# Editing a minibinder against ribosomal protein uL13

The target is the archaeal large ribosomal subunit protein uL13.

Target sequence: MVTIIDAEGLLLGRLASNVAKRSLQGEEFAILNAEKAIVSGRRAMVIEHYQTKRARGSVEGGPFFPRRPDHILKRTIRGMLPYKRQRGADAFRNVKVYVGVPFEFQGKEFETIEKAGIDRLNNPRFVTLGEISTKLGSRF

Starting binder sequence: PTPDEVALRLLRELREASDDDLDGNWFPAYVFLEVEIGRAKDGEEKRRLERRFEQVLDIFHRKYQ

The two are predicted to dock like this:
């Protein structure tokens, strides 16, 4: 019924793309351990890009930069969906993202996405969403 | 630099990124544009940013098919 994915060690973009495609087909998701998903690239460069944008958002009172790991991951999935249309909105509602492993999922079997694993990188430089989130001032 | 100038730089970096660096280049571009589109007060600026956003989505879709 609900597909449970462990995000630990999975590349954010590849994970989000897989889930977005499947959610458009009607599949429901619970994505766990969002803080342990990874973003490829040089750590300082990735963090700098996000910190620059966070500062602007918090001053103007407009849309907030996502700071929590689960919000970042869910926002990434939203970006790959036509969520302003009914089809995309329905798919987006089918995806729930969590920090850690909530009680209701403990003891259940989790799926991984083999194509999204860190071993897809030739030169594995990465930073976790938890690390990015902490640098943005989030206490998740 | 203006939001459009930043977006163009991020787009260039994304287009030039290797497959190993794609996520790290795509994510900053995506987040920047989504926020700046929401903050844009000028309709012409908003439409320009939306066009850049579609380009970011197109690149990502093509590479992750």
């Amino acid at each position: 019924m609900v597909t449970i994915i462990d995000a630990e060690g999975l590349l954010l973009g590849r994970l989000a793309s897989n889930v977005a495609k499947r959610s458009l087909q009607g599949e429901e998701f619970a994505i766990l351990n969002a803080e342990k998903a990874i973003v490829s690239g040089r750590r300082a460069m990735v963090i700098e890009h996000y910190q620059t944008k966070r500062a602007r958002g918090s001053v103007e009172g407009g849309p907030f930069f996502p700071r929590r790991p689960d919000h970042i991951l869910k926002r990434t999935i939203r970006g790959m969906l036509p969520y302003k249309r009914q089809r995309g909105a329905d798919a987006f509602r089918n995806v729930k993202v969590y920090v850690g492993v909530p009680f209701e999922f403990q003891g259940k079997e989790f799926e991984t996405i083999e194509k999204a694993g860190i071993d897809r990188l030739n030169n594995p430089r990465f930073v976790t969403l938890g690390e990015i989130s902490t640098k943005l001032g989030s206490r998740f | 630099p203006t939001p459009d100038e930043v977006a163009l730089r991020l787009l260039r970096e994304l287009r030039e990124a290797s497959d190993d660096d794609l996520d790290g280049n795509w994510f900053p571009a995506y987040v920047f544009l989504e926020v700046e589109i929401g903050r844009a007060k000028d309709g012409e600026e908003k439409r320009r940013l939306e066009r850049r956003f579609e380009q970011v989505l197109d690149i990502f879709h093509r590479k992750y098919q």

All structures and outcomes here come from computation, not from experiment.

## 1. Asp20Leu and Leu22Tyr

Is the Asp20Leu/Leu22Tyr variant predicted to be a stronger or weaker binder than the starting design?

Result: Weaker. Both edits lie in the binder's second helix. Neither design can be placed reliably on the target, so contacts cannot explain the drop. The starting sequence remains the working design.

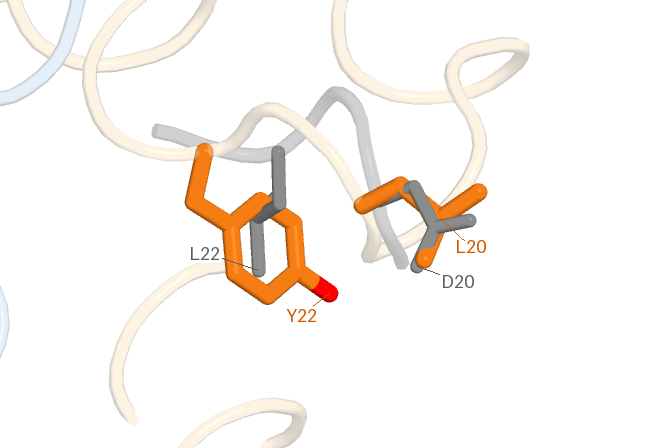
Asp20Leu and Leu22Tyr, with the old binder overlaid on the new pose, old side chains gray and new ones orange; target residues, blue elsewhere, are too distant to draw. Only one of the repeated predictions is pictured each time, with dashes for its possible hydrogen bonds; the description keeps to bonds found in a majority of the models.

## 2. Glu34Lys

Is Glu34Lys predicted to weaken or strengthen association with the target?

Result: It weakens it. The edit reverses a charge on the second helix, but the binder's placement is still uncertain and offers no explanation.

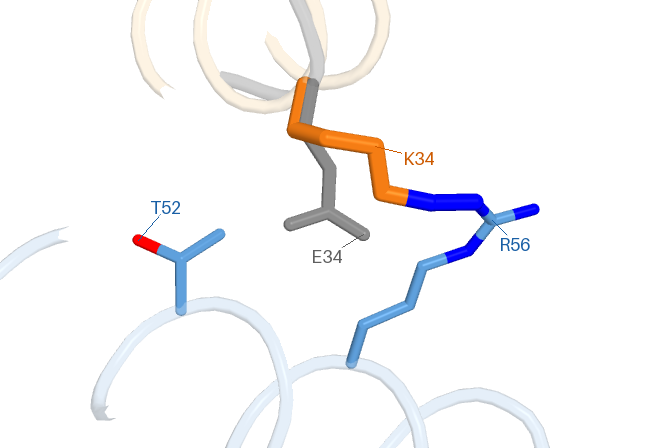
Glu34Lys with target Thr52 and Arg56, the old binder overlaid on the new pose.

## 3. Pro28Tyr

Only variants predicted to improve binding are kept. Does Pro28Tyr qualify?

Result: It qualifies; predicted binding rises sharply. The binder now adopts a well-defined pose, with Tyr28 against target Arg43 and Val46. Removing proline may steady the second helix, while the aromatic ring adds contact surface. This variant becomes the working design.

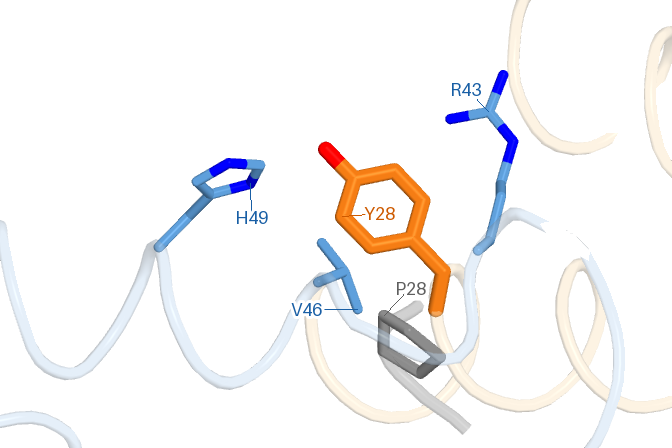
Pro28Tyr with target Arg43, Val46 and His49.

## 4. Val31Ser

Does Val31Ser help or hurt predicted binding?

Result: It hurts. Val31, on the second helix, nestles among target Ile47, Tyr50 and Phe65. Serine touches target Lys53 instead, and the pose shifts, breaking bonds to target Arg43 and Ser40. A small polar group probably suits that hydrophobic patch poorly.

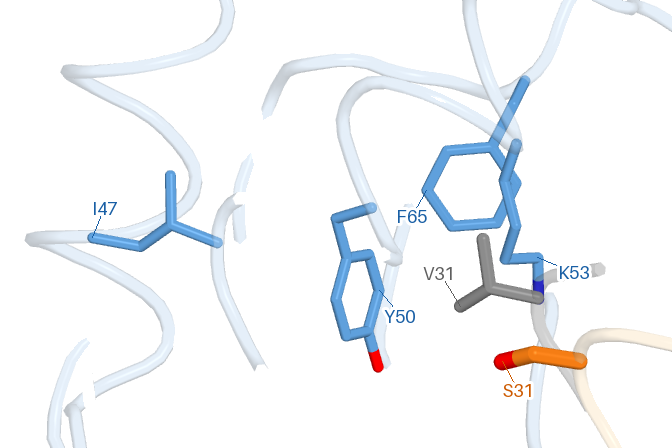
Val31Ser with target Ile47, Tyr50, Lys53 and Phe65.

## 5. Asn25His

How is the Asn25His variant expected to bind compared with the working design?

Result: More weakly. Asn25, on the second helix, rests against target Arg43, whereas histidine finds no lasting partner. Nearby binder residues gain contacts, but binder Phe27 loses target Phe65. The ring may fit this position badly.

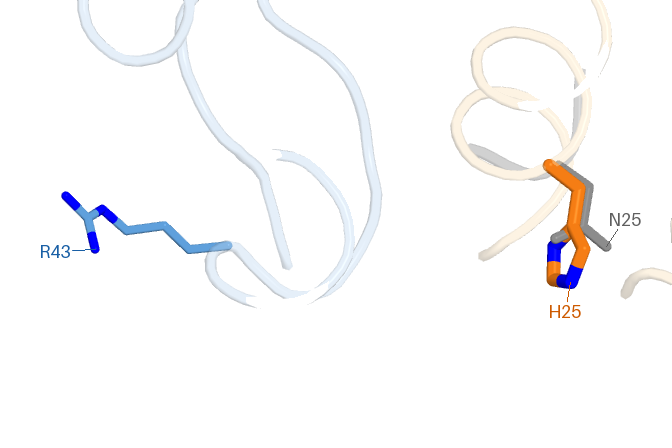
Asn25His with target Arg43.

## 6. Glu13Asp

Is the Glu13Asp variant predicted to be a stronger or weaker binder than the working design?

Result: Weaker. Glu13 reaches from the first helix to form a salt bridge with target Arg43. Aspartate keeps the charge but makes no persistent contact, probably because it is one carbon shorter.

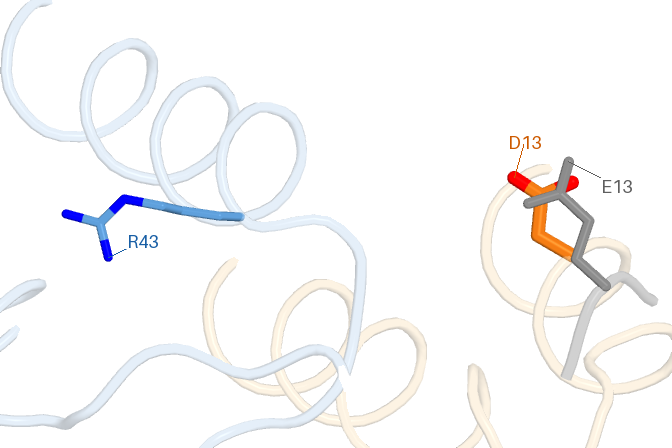
Glu13Asp with target Arg43.

## 7. Trp26Lys and Phe32Arg

Do Trp26Lys and Phe32Arg together weaken or strengthen the modelled association?

Result: They weaken it greatly, leaving no reliable pose. On the second helix, Trp26 lies against target Gly13, Thr76 and Met80, and the Phe32 backbone hydrogen-bonds to target Tyr50. Trading aromatic rings for positive charges plausibly costs packing and adds repulsion on this arginine-rich surface, though neither edit is tested alone.

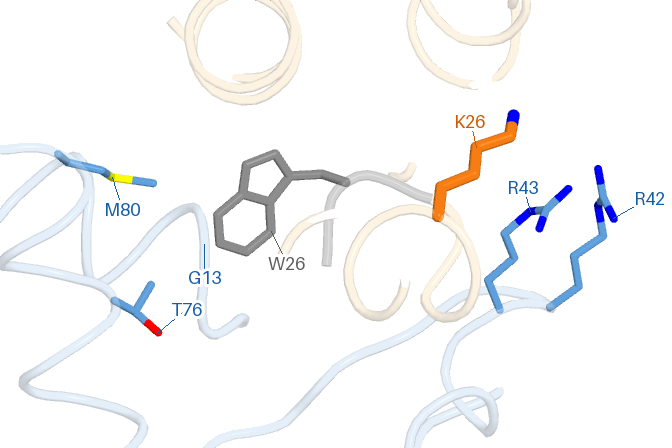
Trp26Lys overlaid on the earlier pose, with target Gly13, Thr76 and Met80.

## 8. Asn25Val and Glu34Val

Does the Asn25Val/Glu34Val variant qualify as a predicted improvement?

Result: It does; computed binding goes up. Val25 keeps asparagine's contact with target Arg43. Position 34 exchanges a salt bridge with target Arg75 for nonpolar contact with target Phe65, and binder Asp20 gains a backbone hydrogen bond with target Gly41. Added hydrophobic packing may account for the gain, but the credit cannot be divided. Both edits join the working design.

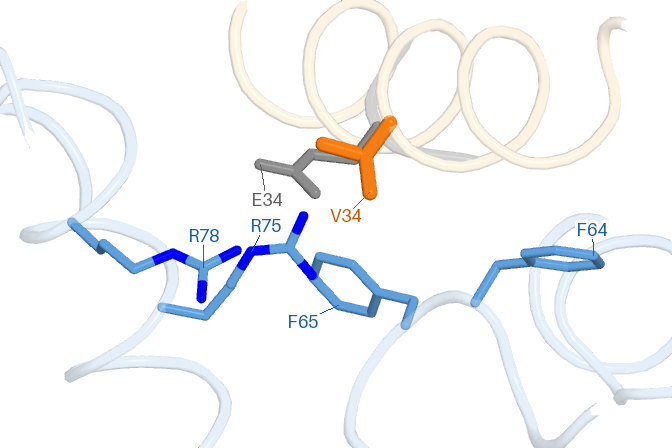
Glu34Val with target Phe64, Phe65, Arg75 and Arg78.

## 9. Val31Trp

Does Val31Trp help or hurt predicted binding?

Result: It hurts. On the target, tryptophan keeps Tyr50 and Phe65 and reaches Pro66, Arg75 and Thr76, but gives up Ile47 and Gln51. Binder Asp20 and Asp21 also lose hydrogen bonds to target Gly41 and Arg42. The bulky ring seems to disturb how the helix sits.

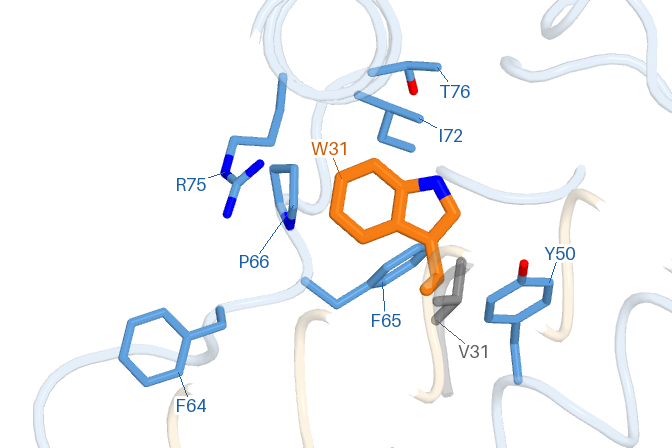
Val31Trp with target Tyr50, Phe65, Pro66, Arg75 and Thr76.

## 10. Phe32Tyr

How is the Phe32Tyr variant expected to bind compared with the working design?

Result: About equally well. Either ring leans on target Tyr50, and the added hydroxyl finds no new partner. Binder Val31 and Phe53 lose touch with target Tyr50 and Gly79, respectively, at no evident cost. The working design keeps Phe32.

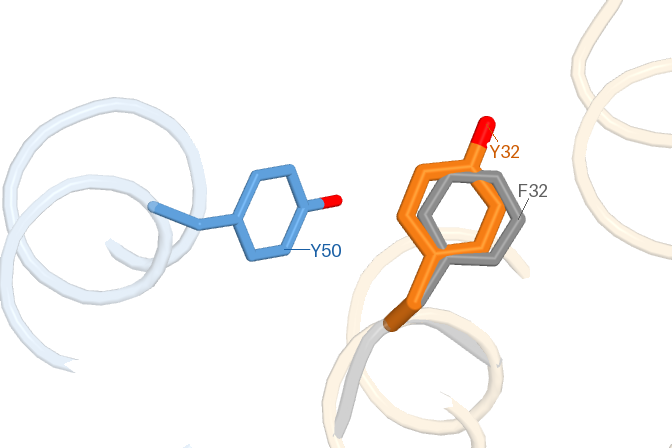
Phe32Tyr with target Tyr50.

## 11. Asp23Gln

Is the Asp23Gln variant predicted to be a stronger or weaker binder than the working design?

Result: Much weaker. Asp23, early in the second helix, touches target Leu11 and forms a salt bridge with target Arg14. With the longer, neutral glutamine, the binder has no dependable placement, suggesting that the short acid acts as an anchor.

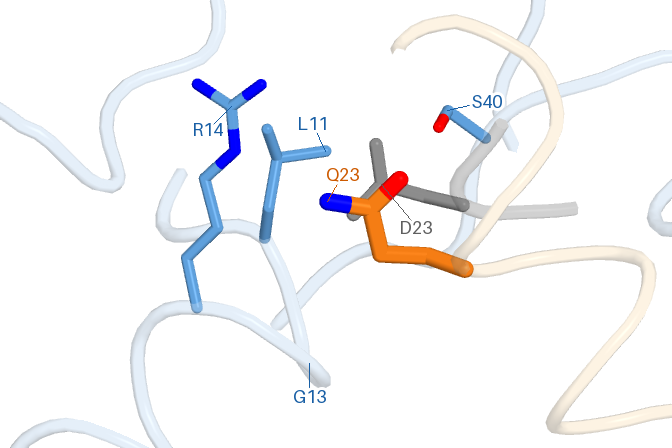
Asp23Gln with target Leu11, Gly13, Arg14 and Ser40.

## 12. Asp20Leu and Val35Ile

Do Asp20Leu and Val35Ile together weaken or strengthen the modelled association?

Result: They weaken it severely, and the pose becomes uncertain. Asp20 hydrogen-bonds through its backbone to target Ser40 and Gly41, and through its side chain to the backbone of target Asn122 and Asn123. Leucine cannot make the latter bonds. Further along the helix, isoleucine may crowd Val35's site among target Tyr50, Arg54, Ala55 and Phe64. Either edit could be responsible.

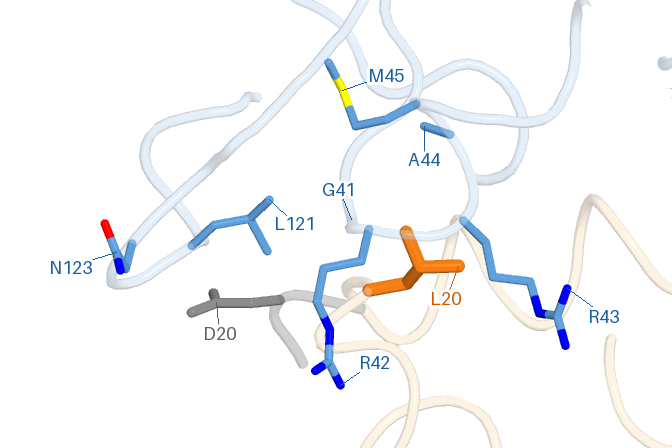
Asp20Leu overlaid on the earlier pose, with target Gly41, Arg42, Leu121 and Asn123.

## 13. Gly24Thr

Keeping a variant requires better predicted binding. Does Gly24Thr qualify?

Result: It doesn't; predicted binding goes down. Gly24, on the second helix, bonds backbone to backbone with target Ser40. Threonine makes other hydrogen bonds to that serine, but the binder moves, losing Glu13's salt bridge and Asp20's backbone bonds. The close approach probably leaves little room for a side chain.

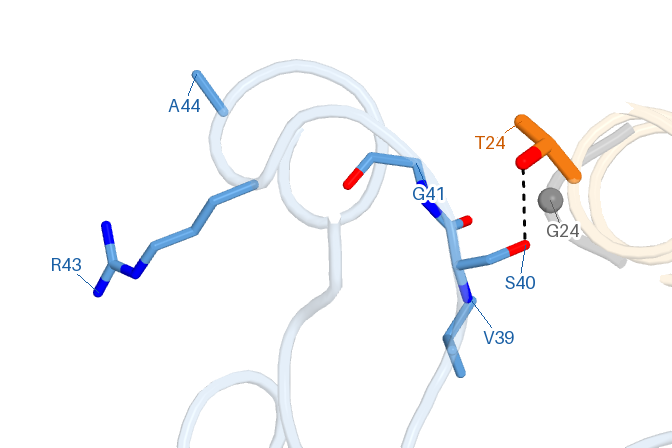
Gly24Thr with target Val39, Ser40, Gly41 and Arg43.

## 14. Tyr30Phe

Does Tyr30Phe help or hurt predicted binding?

Result: It helps. This second-helix ring stays against target Phe65 and Thr76, while its hydrogen bond to the backbone of target Arg75 disappears. Contacts alone do not explain the gain; perhaps burying the hydroxyl costs more than its bond repays. The edit joins the working design.

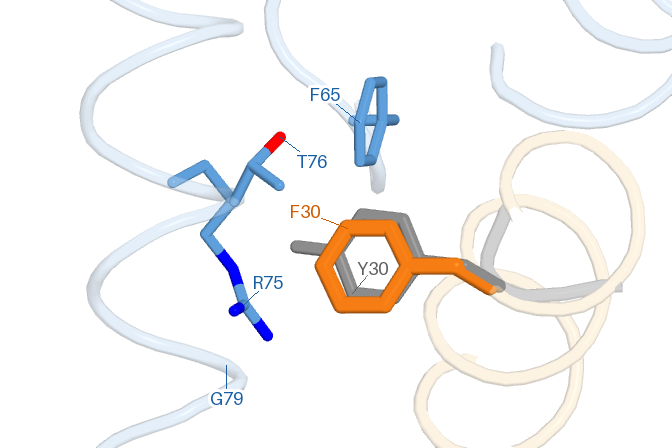
Tyr30Phe with target Phe65, Arg75, Thr76 and Gly79.

## 15. Asp21Glu

How is the Asp21Glu variant expected to bind compared with the working design?

Result: Much the same. Near the start of the second helix, either acid forms a salt bridge with target Arg42 and hydrogen-bonds to its backbone. Glutamate adds contact with target Gly41 and Arg42, perhaps offset by binder Asp20 losing its bond to that glycine. Asp21 stays.

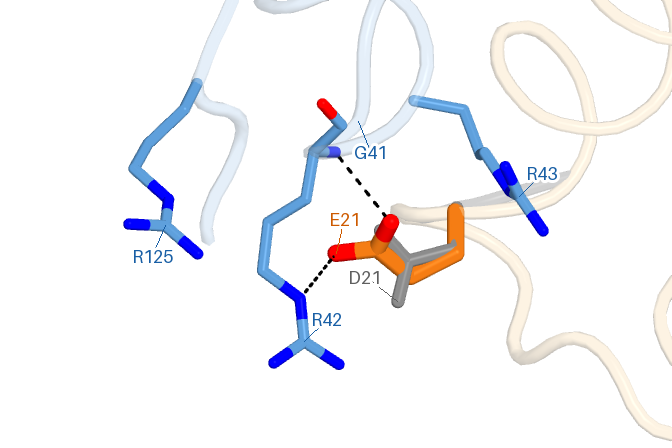
Asp21Glu with target Gly41, Arg42, Arg43 and Arg125.

## 16. Asp23Phe

Is the Asp23Phe variant predicted to be a stronger or weaker binder than the working design?

Result: Far weaker, with no trustworthy pose. Phenylalanine cannot replace the salt bridge to target Arg14 and may be too large beside target Leu11. As with glutamine, the loss points to a need for a compact, negative side chain.

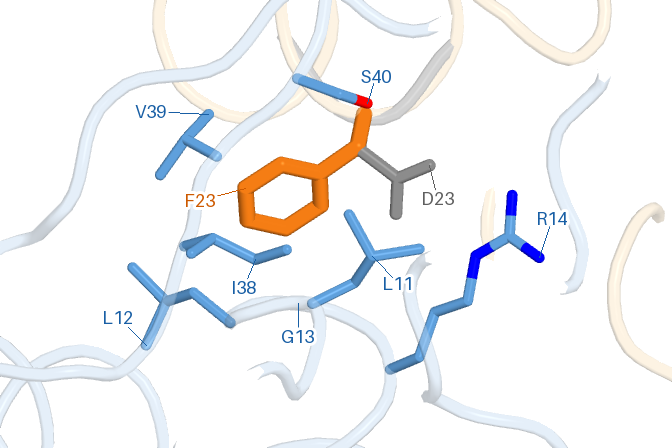
Asp23Phe overlaid on the earlier pose, with target Leu11, Arg14 and Ser40.

## 17. Asp20Tyr and Phe30His

Do Asp20Tyr and Phe30His together weaken or strengthen the modelled association?

Result: They weaken it greatly, and the binder's position is no longer well defined. Tyrosine removes the carboxylate that bonds to target Asn122 and Asn123, while histidine brings polarity to the site beside target Phe65 and Thr76. Both are plausible causes, and this variant cannot separate them.

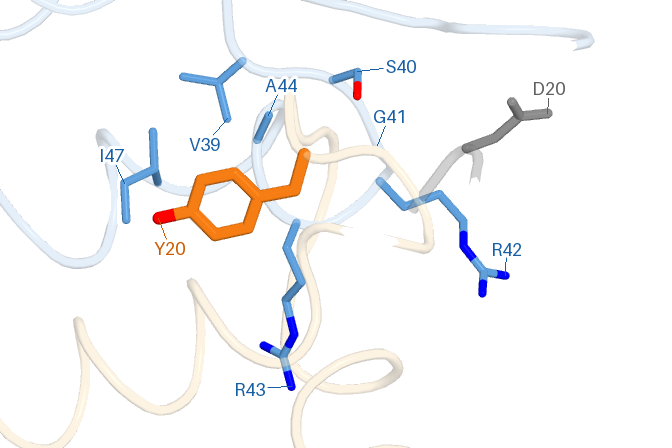
Asp20Tyr overlaid on the earlier pose, with target Ser40, Gly41, Arg42 and Arg43.

## 18. Phe32Arg and Glu36Gln

Does the Phe32Arg/Glu36Gln variant qualify as a predicted improvement?

Result: It doesn't; computed binding falls steeply. Arg32 gives up phenylalanine's contact with target Tyr50 and puts a positive charge near target Lys53. One helical turn away, Gln36 loses glutamate's hydrogen bond to target Tyr50 and salt bridge with target Arg54. Repulsion and lost attraction may both contribute.

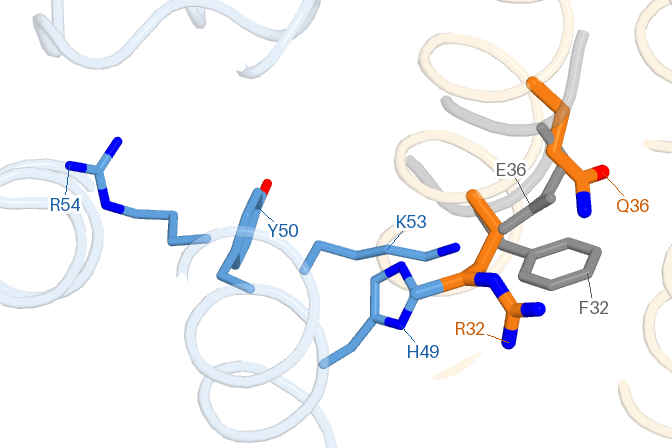
Phe32Arg and Glu36Gln with target His49, Tyr50, Lys53 and Arg54.

## The final design

The best design is the variant from trial 14, carrying Asn25Val, Pro28Tyr, Tyr30Phe and Glu34Val. It is predicted to bind far better than the starting design, through a confidently modelled interface.

Final binder sequence: PTPDEVALRLLRELREASDDDLDGVWFYAFVFLVVEIGRAKDGEEKRRLERRFEQVLDIFHRKYQ

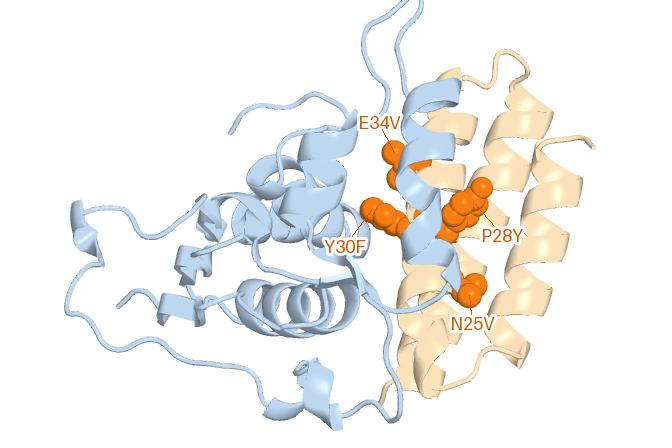
The final complex, with the target pale blue, the binder pale orange and side chains that differ from the start as orange spheres.

## What this target wants from a binder

The predictions favor an interface carried by the binder's second helix, with a hydrophobic middle. Tyrosine in place of proline at 28, lying against target Arg43, Ile47 and Tyr50, gives the largest gain. Around target Phe65, the favored binder residues are phenylalanine at 30 and valine at 31, where both serine and tryptophan do worse. Valines at 25 and 34 help as a pair, and position 32 accepts phenylalanine or tyrosine. Binder Trp26, Phe27 and Val35 extend this surface, and third-helix Leu57 and Phe60 cover target Met80, though none is tested individually.

Around that middle, the predictions favor acids facing the target's arginines: binder Glu13, Asp21, Asp23 and Glu36 pair with target Arg43, Arg42, Arg14 and Arg54, respectively. Position 13 appears to need glutamate's reach, 21 takes either acid, and 23 tolerates neither replacement tried. Binder Asp20 and Gly24 hold the start of the helix against target Ser40 and Gly41.

The predictions argue against losing the charge at 23, adding bulk at 24 or 31, and placing histidine at 25. Large uncharged residues at 20 and positive charges at 26 or 32 also look unfavorable, although that evidence comes only from paired edits.